Residue replacements in a minibinder against a Parcubacteria spore coat protein

The target is a spore coat protein from the Parcubacteria group, or possibly one domain of it.

Target sequence: MIQGVAIKKVTAHKSEDGFFAELAKAGEEIFHEIRQTSYSETSAGAIKAFHNHKEYWEMWCVIKGRAKIVLADIREDSPTKGEIEVVMTGEGDMKVIAIPPGVAHGYQVLGTTPMGIIYHAGKEYDPANPGIEEIPHDSPMIGFDWSAV

Starting binder sequence: MEELFHFVMQSKDEEEFQELVKEFQELAKDVKNKAEFAALVNQFFAEAQARGFPVSYMHYRVEDGDLVLYVSSNYEDLQ

The two are predicted to dock like this:
Amino acid sequence: MIQGVAIKKVTAHKSEDGFFAELAKAGEEIFHEIRQTSYSETSAGAIKAFHNHKEYWEMWCVIKGRAKIVLADIREDSPTKGEIEVVMTGEGDMKVIAIPPGVAHGYQVLGTTPMGIIYHAGKEYDPANPGIEEIPHDSPMIGFDWSAV
Amino acid sequence: MEELFHFVMQSKDEEEFQELVKEFQELAKDVKNKAEFAALVNQFFAEAQARGFPVSYMHYRVEDGDLVLYVSSNYEDLQ
Repeated sequence: MIQGVAIKKVTAHKSEDGFFAELAKAGEEIFHEIRQTSYSETSAGAIKAFHNHKEYWEMWCVIKGRAKIVLADIREDSPTKGEIEVVMTGEGDMKVIAIPPGVAHGYQVLGTTPMGIIYHAGKEYDPANPGIEEIPHDSPMIGFDWSAV
Repeated sequence: MEELFHFVMQSKDEEEFQELVKEFQELAKDVKNKAEFAALVNQFFAEAQARGFPVSYMHYRVEDGDLVLYVSSNYEDLQ
């Protein structure tokens, strides 16, 4: 596992009227400070990768549709530098993924329906200084083949 | 020396998934390059899904010059 990455399987508690699920709780291994929560929906088949936030943690949860989440360790001094992790997740199989600062991250929407994802970020978005590095999804620096899986 | 390619269980998983991993580990012995390995990984993914054990987690690592794919159909690493 990439150093610092943690994955929690989300349990949905079903009832007569729906379900309840806890995503992230303080004191859990996956939990990191939350300064902003955001939500986005992305069209089926789309790739949004790679982003790198060098200064803060993120926690991700796909709550609608399905995606493959891809993490690539590009940290210069990491014992797991060059490693890539892929997590298949979404509706009915939700996970919370903790993403350390400096780990490149992104996703591809699977299936035929839009994907919805919650982002918990350790820093508020600042449009004047967003602190986000963009790396092409097919960059040889990472070497991930999105068509393979 | 040529790079070798491996399929390895990420964690304890159902017996049928373990047997599928062992099958593909044997097939990986004939793989010559990353392109052939990617094709074999796609076959593994499709076969796991067809048998009712869709892959939920994969981890690519280089170990002693070899490319190792750790796989799981049921990632149970809960806190």

All structures and binding outcomes described here are computed predictions, not measurements.

Trial 1 applies F45L+S56Y+R61Q to the starting design, the first template. Binder Phe45 rests on target Met88 and Val149, Ser56 pairs its backbone with target Met88, and Arg61 forms a salt bridge with target Glu83. The variant's predicted grip is far looser than before. It has no reliable bound position, and the three replacements cannot be judged separately.

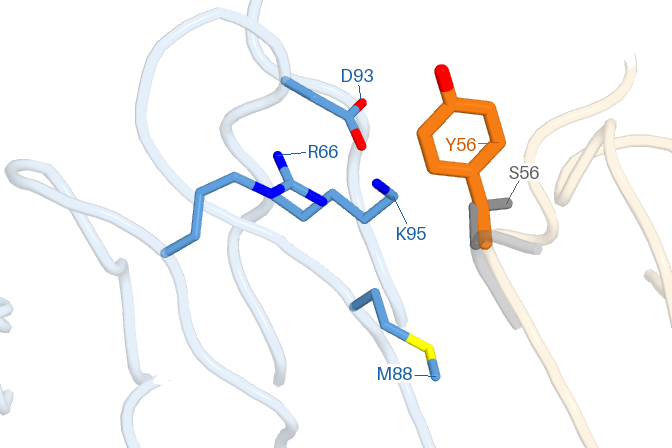
S56Y near target Met88, Asp93 and Lys95, with old side chains gray, new ones orange and target residues blue. In every panel, a dashed line is a polar contact in that particular model; the text goes by what most predictions agree on, which may be fewer bonds.

Trial 2 tests A35R+N74D+Y75R. Binder Ala35 and Asn74 make no lasting contact, while Tyr75 lies against target Ile7. The set improves predicted binding and becomes the template. Arg75 keeps Ile7 and adds target Met1 and Val5, a hydrogen bond to the Val5 backbone and a salt bridge with Glu85. Asp74 grazes target Lys9, and Arg35 stays free. Arginine's reach and charge plausibly help, although its contribution is not isolated.

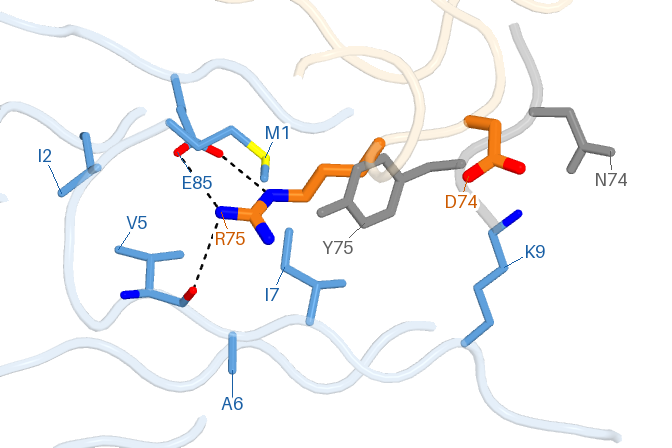
Y75R and N74D near target Met1, Val5, Ile7, Lys9 and Glu85.

Trial 3 introduces Y57K+H59Y+R61L along the binder's second strand. Tyr57 touches target Ile7, Val87 and Lys95, while His59 hydrogen-bonds to target Glu83 and Arg61 pairs with its charge. Carrying these replacements, the binder is predicted to bind far worse than the template. No dependable complex forms, perhaps because both partners of Glu83 change and a lysine arrives near target Lys95.

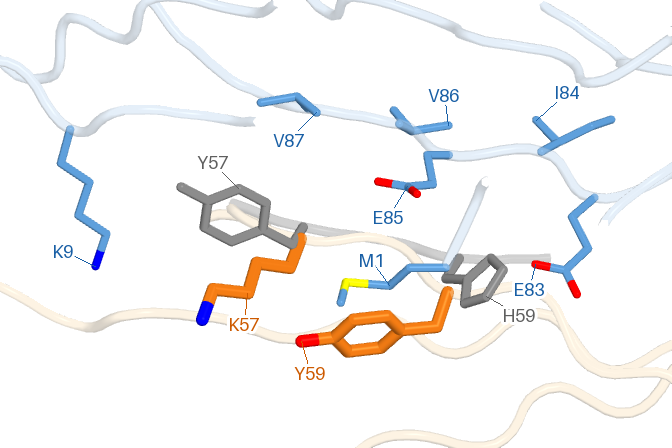
H59Y and Y57K, overlaid on the template's pose, near target Glu83, Glu85 and Val87.

Trial 4 makes M58Y+Q79F. Binder Met58 pairs its backbone with target Val86 and packs against Val86 and Val149, and Gln79 touches target Met1. According to the prediction, the variant binds far worse than the template. Its placement is uncertain. A rigid ring may not fit where flexible methionine does, though Phe79 could also contribute.

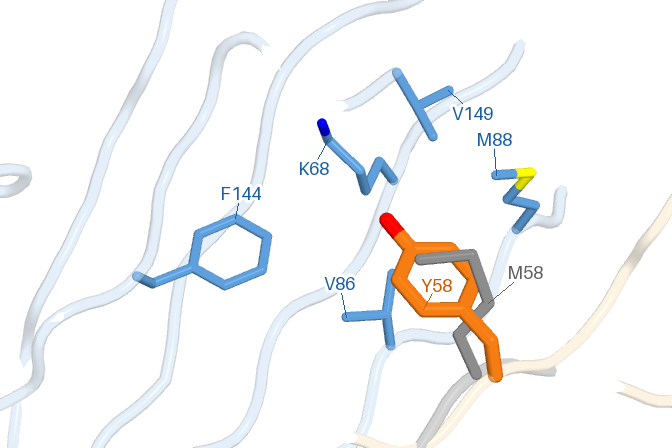
M58Y near target Val86, Met88, Phe144 and Val149.

Trial 5 tests A38V in the binder's second helix, where Ala38 meets target Asp145 and Ala148. After this replacement, predicted affinity is about level with the template, which is retained. Val38 touches the same residues, and binder Lys34 gains a hydrogen bond to the target Gly143 backbone. The site apparently accepts slightly more bulk without rewarding it.

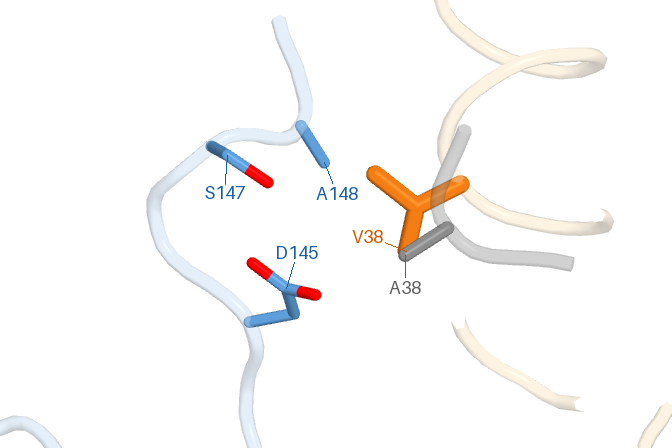
A38V near target Asp145, Ser147 and Ala148.

Trial 6 examines M58N+Y60L. Binder Met58 and Tyr60 pair their backbones with target Val86 and Ile84, respectively, and cover those hydrophobic side chains. The prediction marks this variant as a much poorer binder. It finds no convincing bound position. Polar asparagine and the smaller leucine probably cover this greasy patch less well.

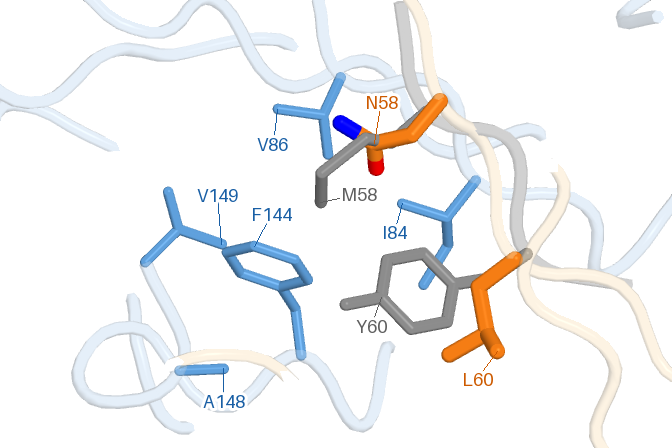
Y60L and M58N, overlaid on the template's pose, near target Ile84, Val86 and Val149.

Trial 7 combines M58L+R75L. Binder Met58 sits on target Val86 and Val149, and Arg75 bonds to target Val5 and Glu85. The variant's modelled grip is looser than before. Leu58 preserves the methionine's contacts, whereas Leu75 lies against target Ile7, Lys9 and Lys95 without either polar bond. That makes position 75 the likelier source of the loss.

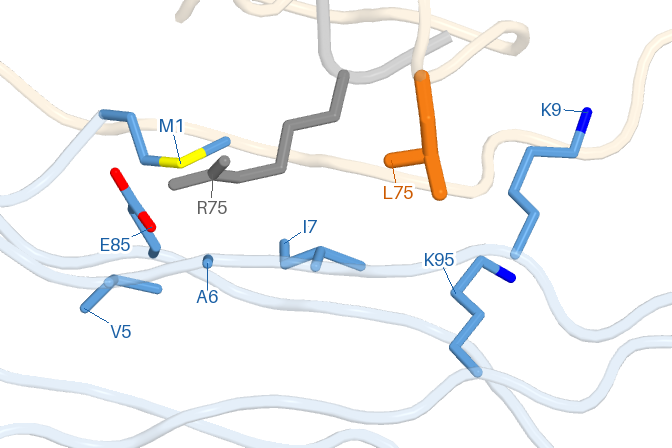
R75L near target Val5, Ile7, Lys9, Glu85 and Lys95.

Trial 8 tests A38L, again replacing the binder alanine that faces target Asp145 and Ala148. It greatly weakens predicted binding. Leu38 only brushes those residues and target Gly143. Since valine is tolerated, the longer side chain may be too large to settle against this target loop.

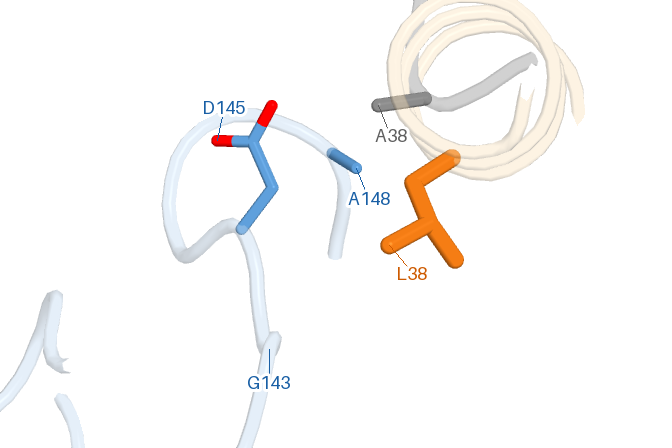
A38L near target Gly143, Asp145 and Ala148.

Trial 9 makes N42D. Binder Asn42, also in the second helix, touches target Ala148 and hydrogen-bonds to the Ser147 backbone. With N42D, the binder is expected to bind worse than the template. Asp42 keeps Ala148, but its hydrogen bond moves to the target Val149 backbone. A neutral amide may suit this loop better because it can donate hydrogen bonds as well as accept them.

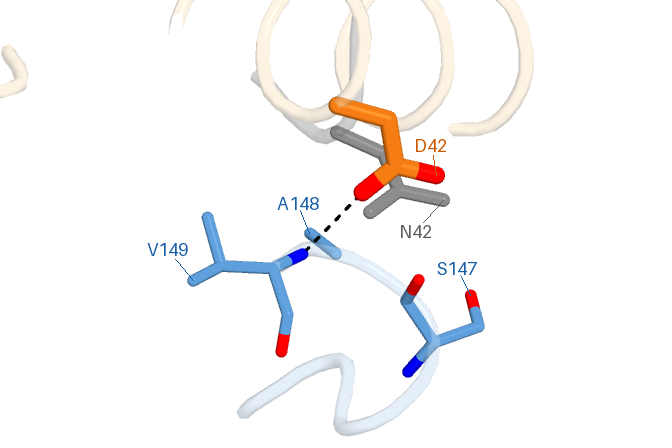
N42D near target Ser147, Ala148 and Val149.

Trial 10 pairs A38L+R75I, replacing the binder's contact with target Asp145 and Ala148 and its links to target Val5 and Glu85. The variant is predicted to bind worse than the template. Leu38 skims Ala148, and Ile75 touches target Ile7 and Lys95 without arginine's polar bonds. The contacts do not explain why the loss is smaller than with A38L alone.

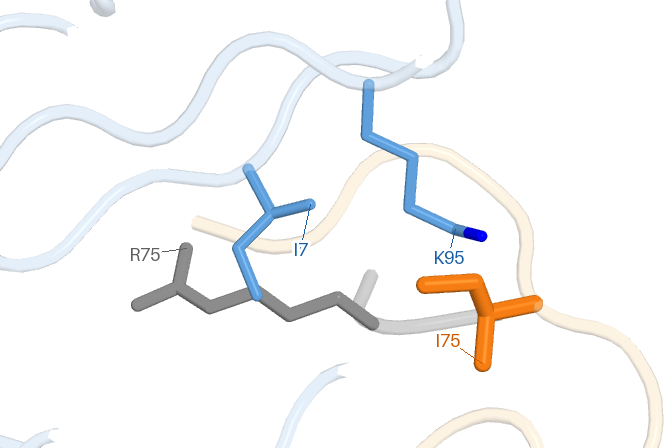
R75I, with the old binder overlaid on the new pose, near target Ile7 and Lys95.

Trial 11 tests S56A+Y57F+Q79N. Binder Ser56 pairs with the target Met88 backbone, Tyr57 lies on target Ile7, Val87 and Lys95, and Gln79 meets target Met1. A large loss in predicted affinity follows, with no trustworthy complex. Two hydroxyls disappear from the binder strand, which may matter, but no single replacement can be blamed.

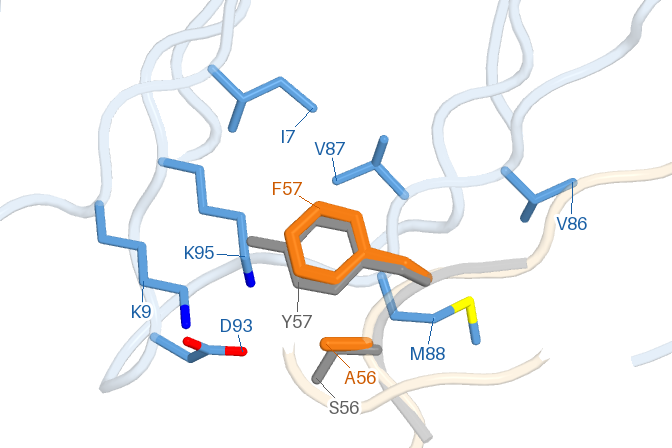
Y57F and S56A near target Ile7, Val87, Met88 and Lys95.

Trial 12 introduces D13P+F45L. Binder Asp13 lies in a loop without steady target contact, and Phe45 rests on target Met88 and Val149. The variant is probably a better binder by prediction, and it becomes the template. Pro13 stays off the target, and Leu45 only lightly touches Met88. Binder Tyr57 now hydrogen-bonds to target Glu85, and Asp74 forms a salt bridge with target Lys9. Proline may stiffen its loop, or leucine may let the binder settle differently. Either way, F45L alone is unlikely to explain trial 1.

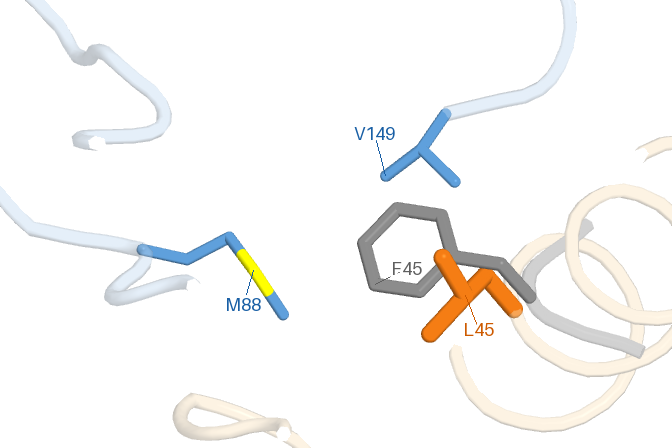
F45L near target Met88 and Val149.

Trial 13 tests S56F alone, at the binder position whose backbone pairs with target Met88. The computed grip is far looser than before. The variant has no well-defined bound position, suggesting that this end of the strand lacks room for a ring, needs the serine hydroxyl, or both.

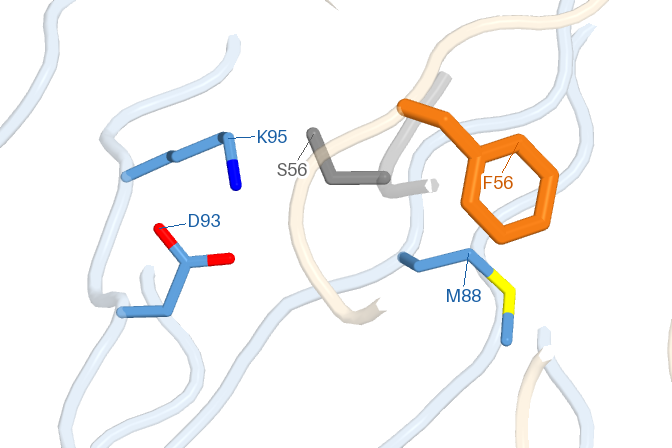
S56F near target Met88, Asp93 and Lys95.

Trial 14 combines S56V+R75I. Binder Ser56 adjoins target Met88, and Arg75 spans target Met1, Val5, Ile7 and Glu85. The pair sharply weakens predicted binding and leaves no reliable complex. Because a variant with Ile75 stays docked in trial 10, Val56 is the stronger suspect, although the templates differ.

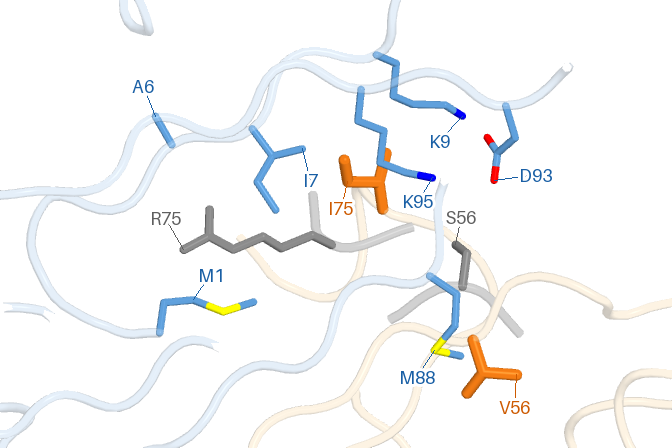
R75I and S56V, overlaid on the template's pose, near target Ile7, Met88 and Lys95.

Trial 15 makes N42H+Y57L. Binder Asn42 hydrogen-bonds to the backbone of target Ser147 and Ala148, while Tyr57 bonds to target Glu85 and touches Val87. Carrying both, the binder is modelled as binding far worse than the template. His42 keeps the Ser147 bond, but Leu57 merely rests on Glu85, and binder Arg75 loses target Met1 and Val5. The tyrosine may therefore help position the arginine too.

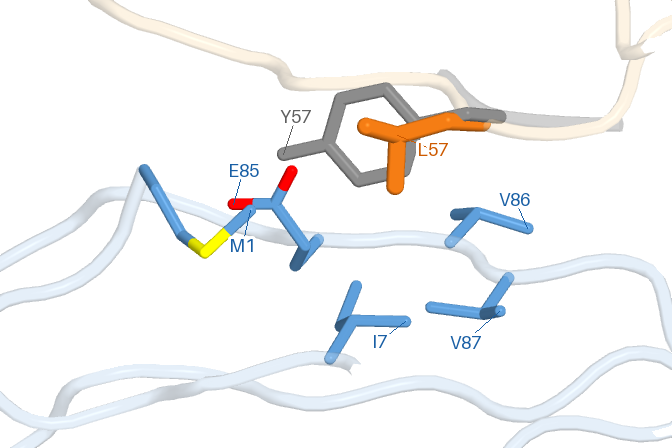
Y57L near target Ile7, Glu85 and Val87.

Trial 16 tests S73R, at a binder loop position with no persistent target contact. According to the prediction, the variant binds better than the template, and it is carried forward. Arg73 also stays off the target, but Lys95 of the target gains a hydrogen bond from binder Ser56 and a salt bridge with binder Asp74. Asp74 also approaches the like-charged target Asp93. The benefit appears indirect, perhaps through a shift of the loop.

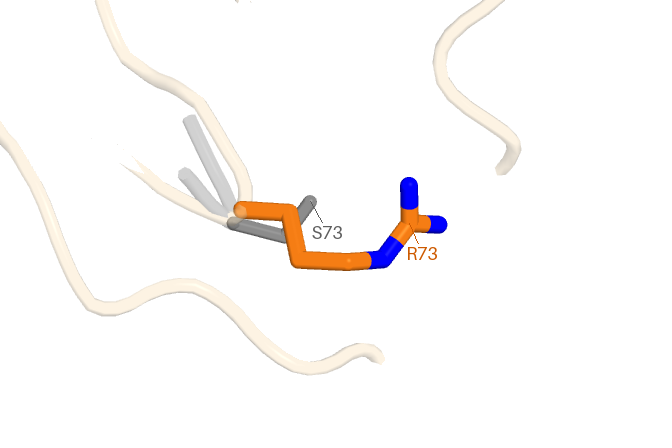
S73R, with no target residue close enough to be drawn.

Trial 17 applies Y57W+H59F+R61K. Binder Tyr57 hydrogen-bonds to target Glu85, His59 hydrogen-bonds to target Glu83, and Arg61 rests against Glu83. Predicted affinity falls far below the template's. Trp57 keeps the Glu85 bond but leaves target Val87, and Phe59 cannot hydrogen-bond to Glu83. Lys61 forms a salt bridge with Glu83, which apparently does not compensate.

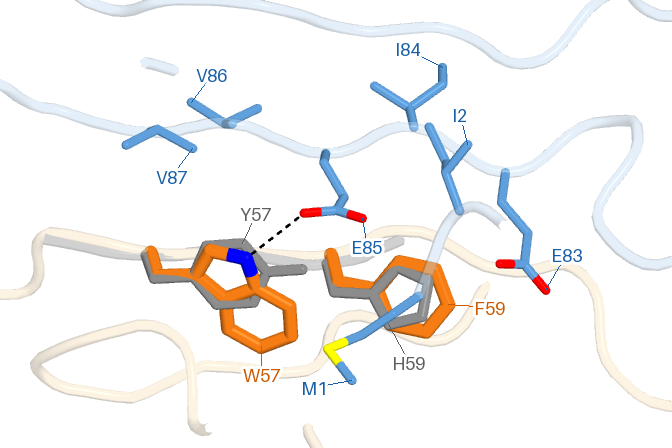
Y57W and H59F near target Met1, Glu83, Glu85 and Val87.

Trial 18 tests A38Y+S56I+D74W. Binder Ala38 touches target Asp145, Ser56 bonds to target Met88 and Lys95, and Asp74 pairs with target Lys9 and Lys95. The result is a much poorer predicted binder, with no credible docking. All three replacements add bulk, and two remove polar partners of Lys95, so several causes are plausible.

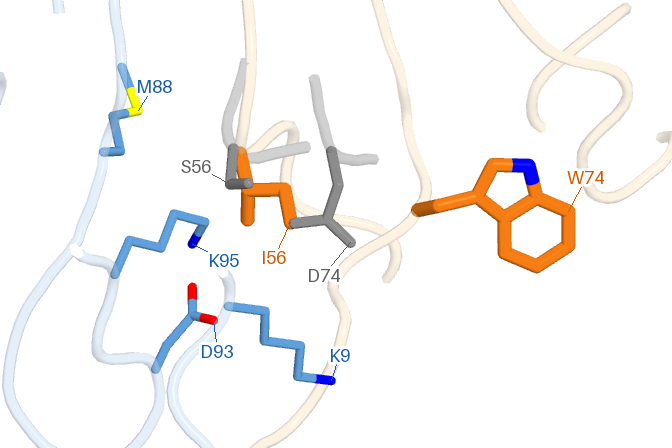
S56I and D74W near target Lys9, Met88, Asp93 and Lys95.

Trial 19 combines M58Q+R75L+L78F. Binder Met58 lies on target Val86, Arg75 bonds to target Val5 and Glu85, and Leu78 grazes target Met1. The variant's predicted grip is far looser than before. Gln58 retains the backbone pairing and Phe78 packs on Met1, but Leu75 forfeits both polar bonds, and binder Ser56 no longer bonds to target Lys95. These losses, with a polar group against Val86, probably outweigh the added packing.

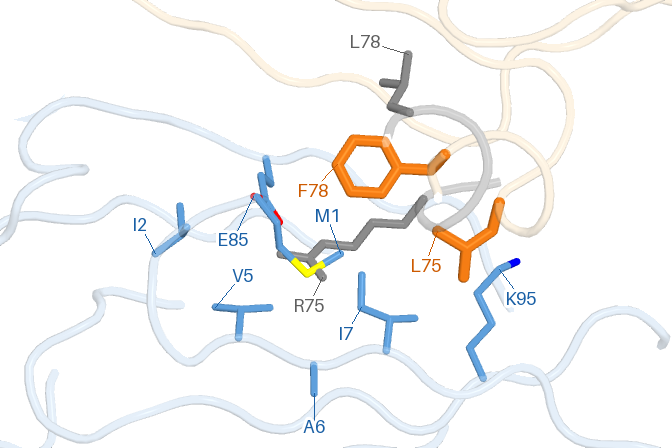
R75L and L78F near target Met1, Val5, Ile7, Glu85 and Lys95.

The best design overall comes from trial 16 and carries D13P+A35R+F45L+S73R+N74D+Y75R. It is predicted to bind far better than the starting design, with a confidently modelled interface.

Final binder sequence: MEELFHFVMQSKPEEEFQELVKEFQELAKDVKNKREFAALVNQFLAEAQARGFPVSYMHYRVEDGDLVLYVSRDREDLQ

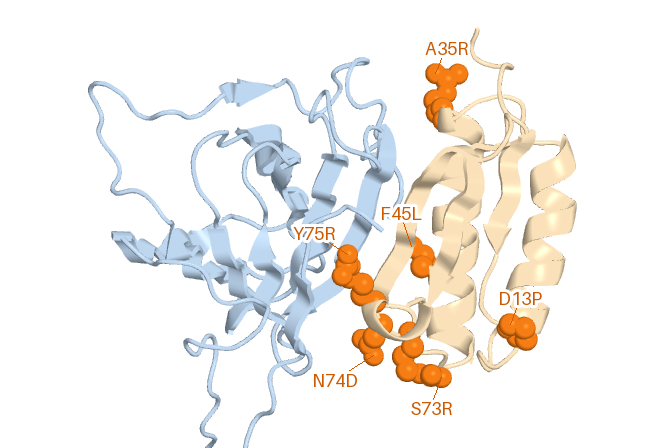
The final complex, with the target pale blue, the binder pale orange and side chains that differ from the start as orange spheres.

The predictions favor a binder strand whose positions 56, 58 and 60 pair with the backbone of target Met88, Val86 and Ile84. Position 56 favors small, polar serine, as every variant replacing it loses a reliable pose. Hydrophobic Met58 and Tyr60 suit target Val86 and Ile84, while Tyr57 and His59 supply hydrogen bonds to target Glu85 and Glu83, with Arg61 alongside Glu83. Most of these preferences are inferred from combined replacements.

Beside the strand, the predictions favor a long, positive arginine at binder position 75 for target Glu85 and the Val5 backbone, and an acidic residue at 74 for target Lys9 and Lys95. On the helix, they favor alanine or valine at 38 and neutral asparagine at 42, and they accept leucine at 45. Positions off the interface can also matter, as Arg73 shows. They disfavor bulk at 38 or 56, a negative charge at 42, aliphatic residues at 75, and the loss of hydrogen-bond partners for the target's two glutamates.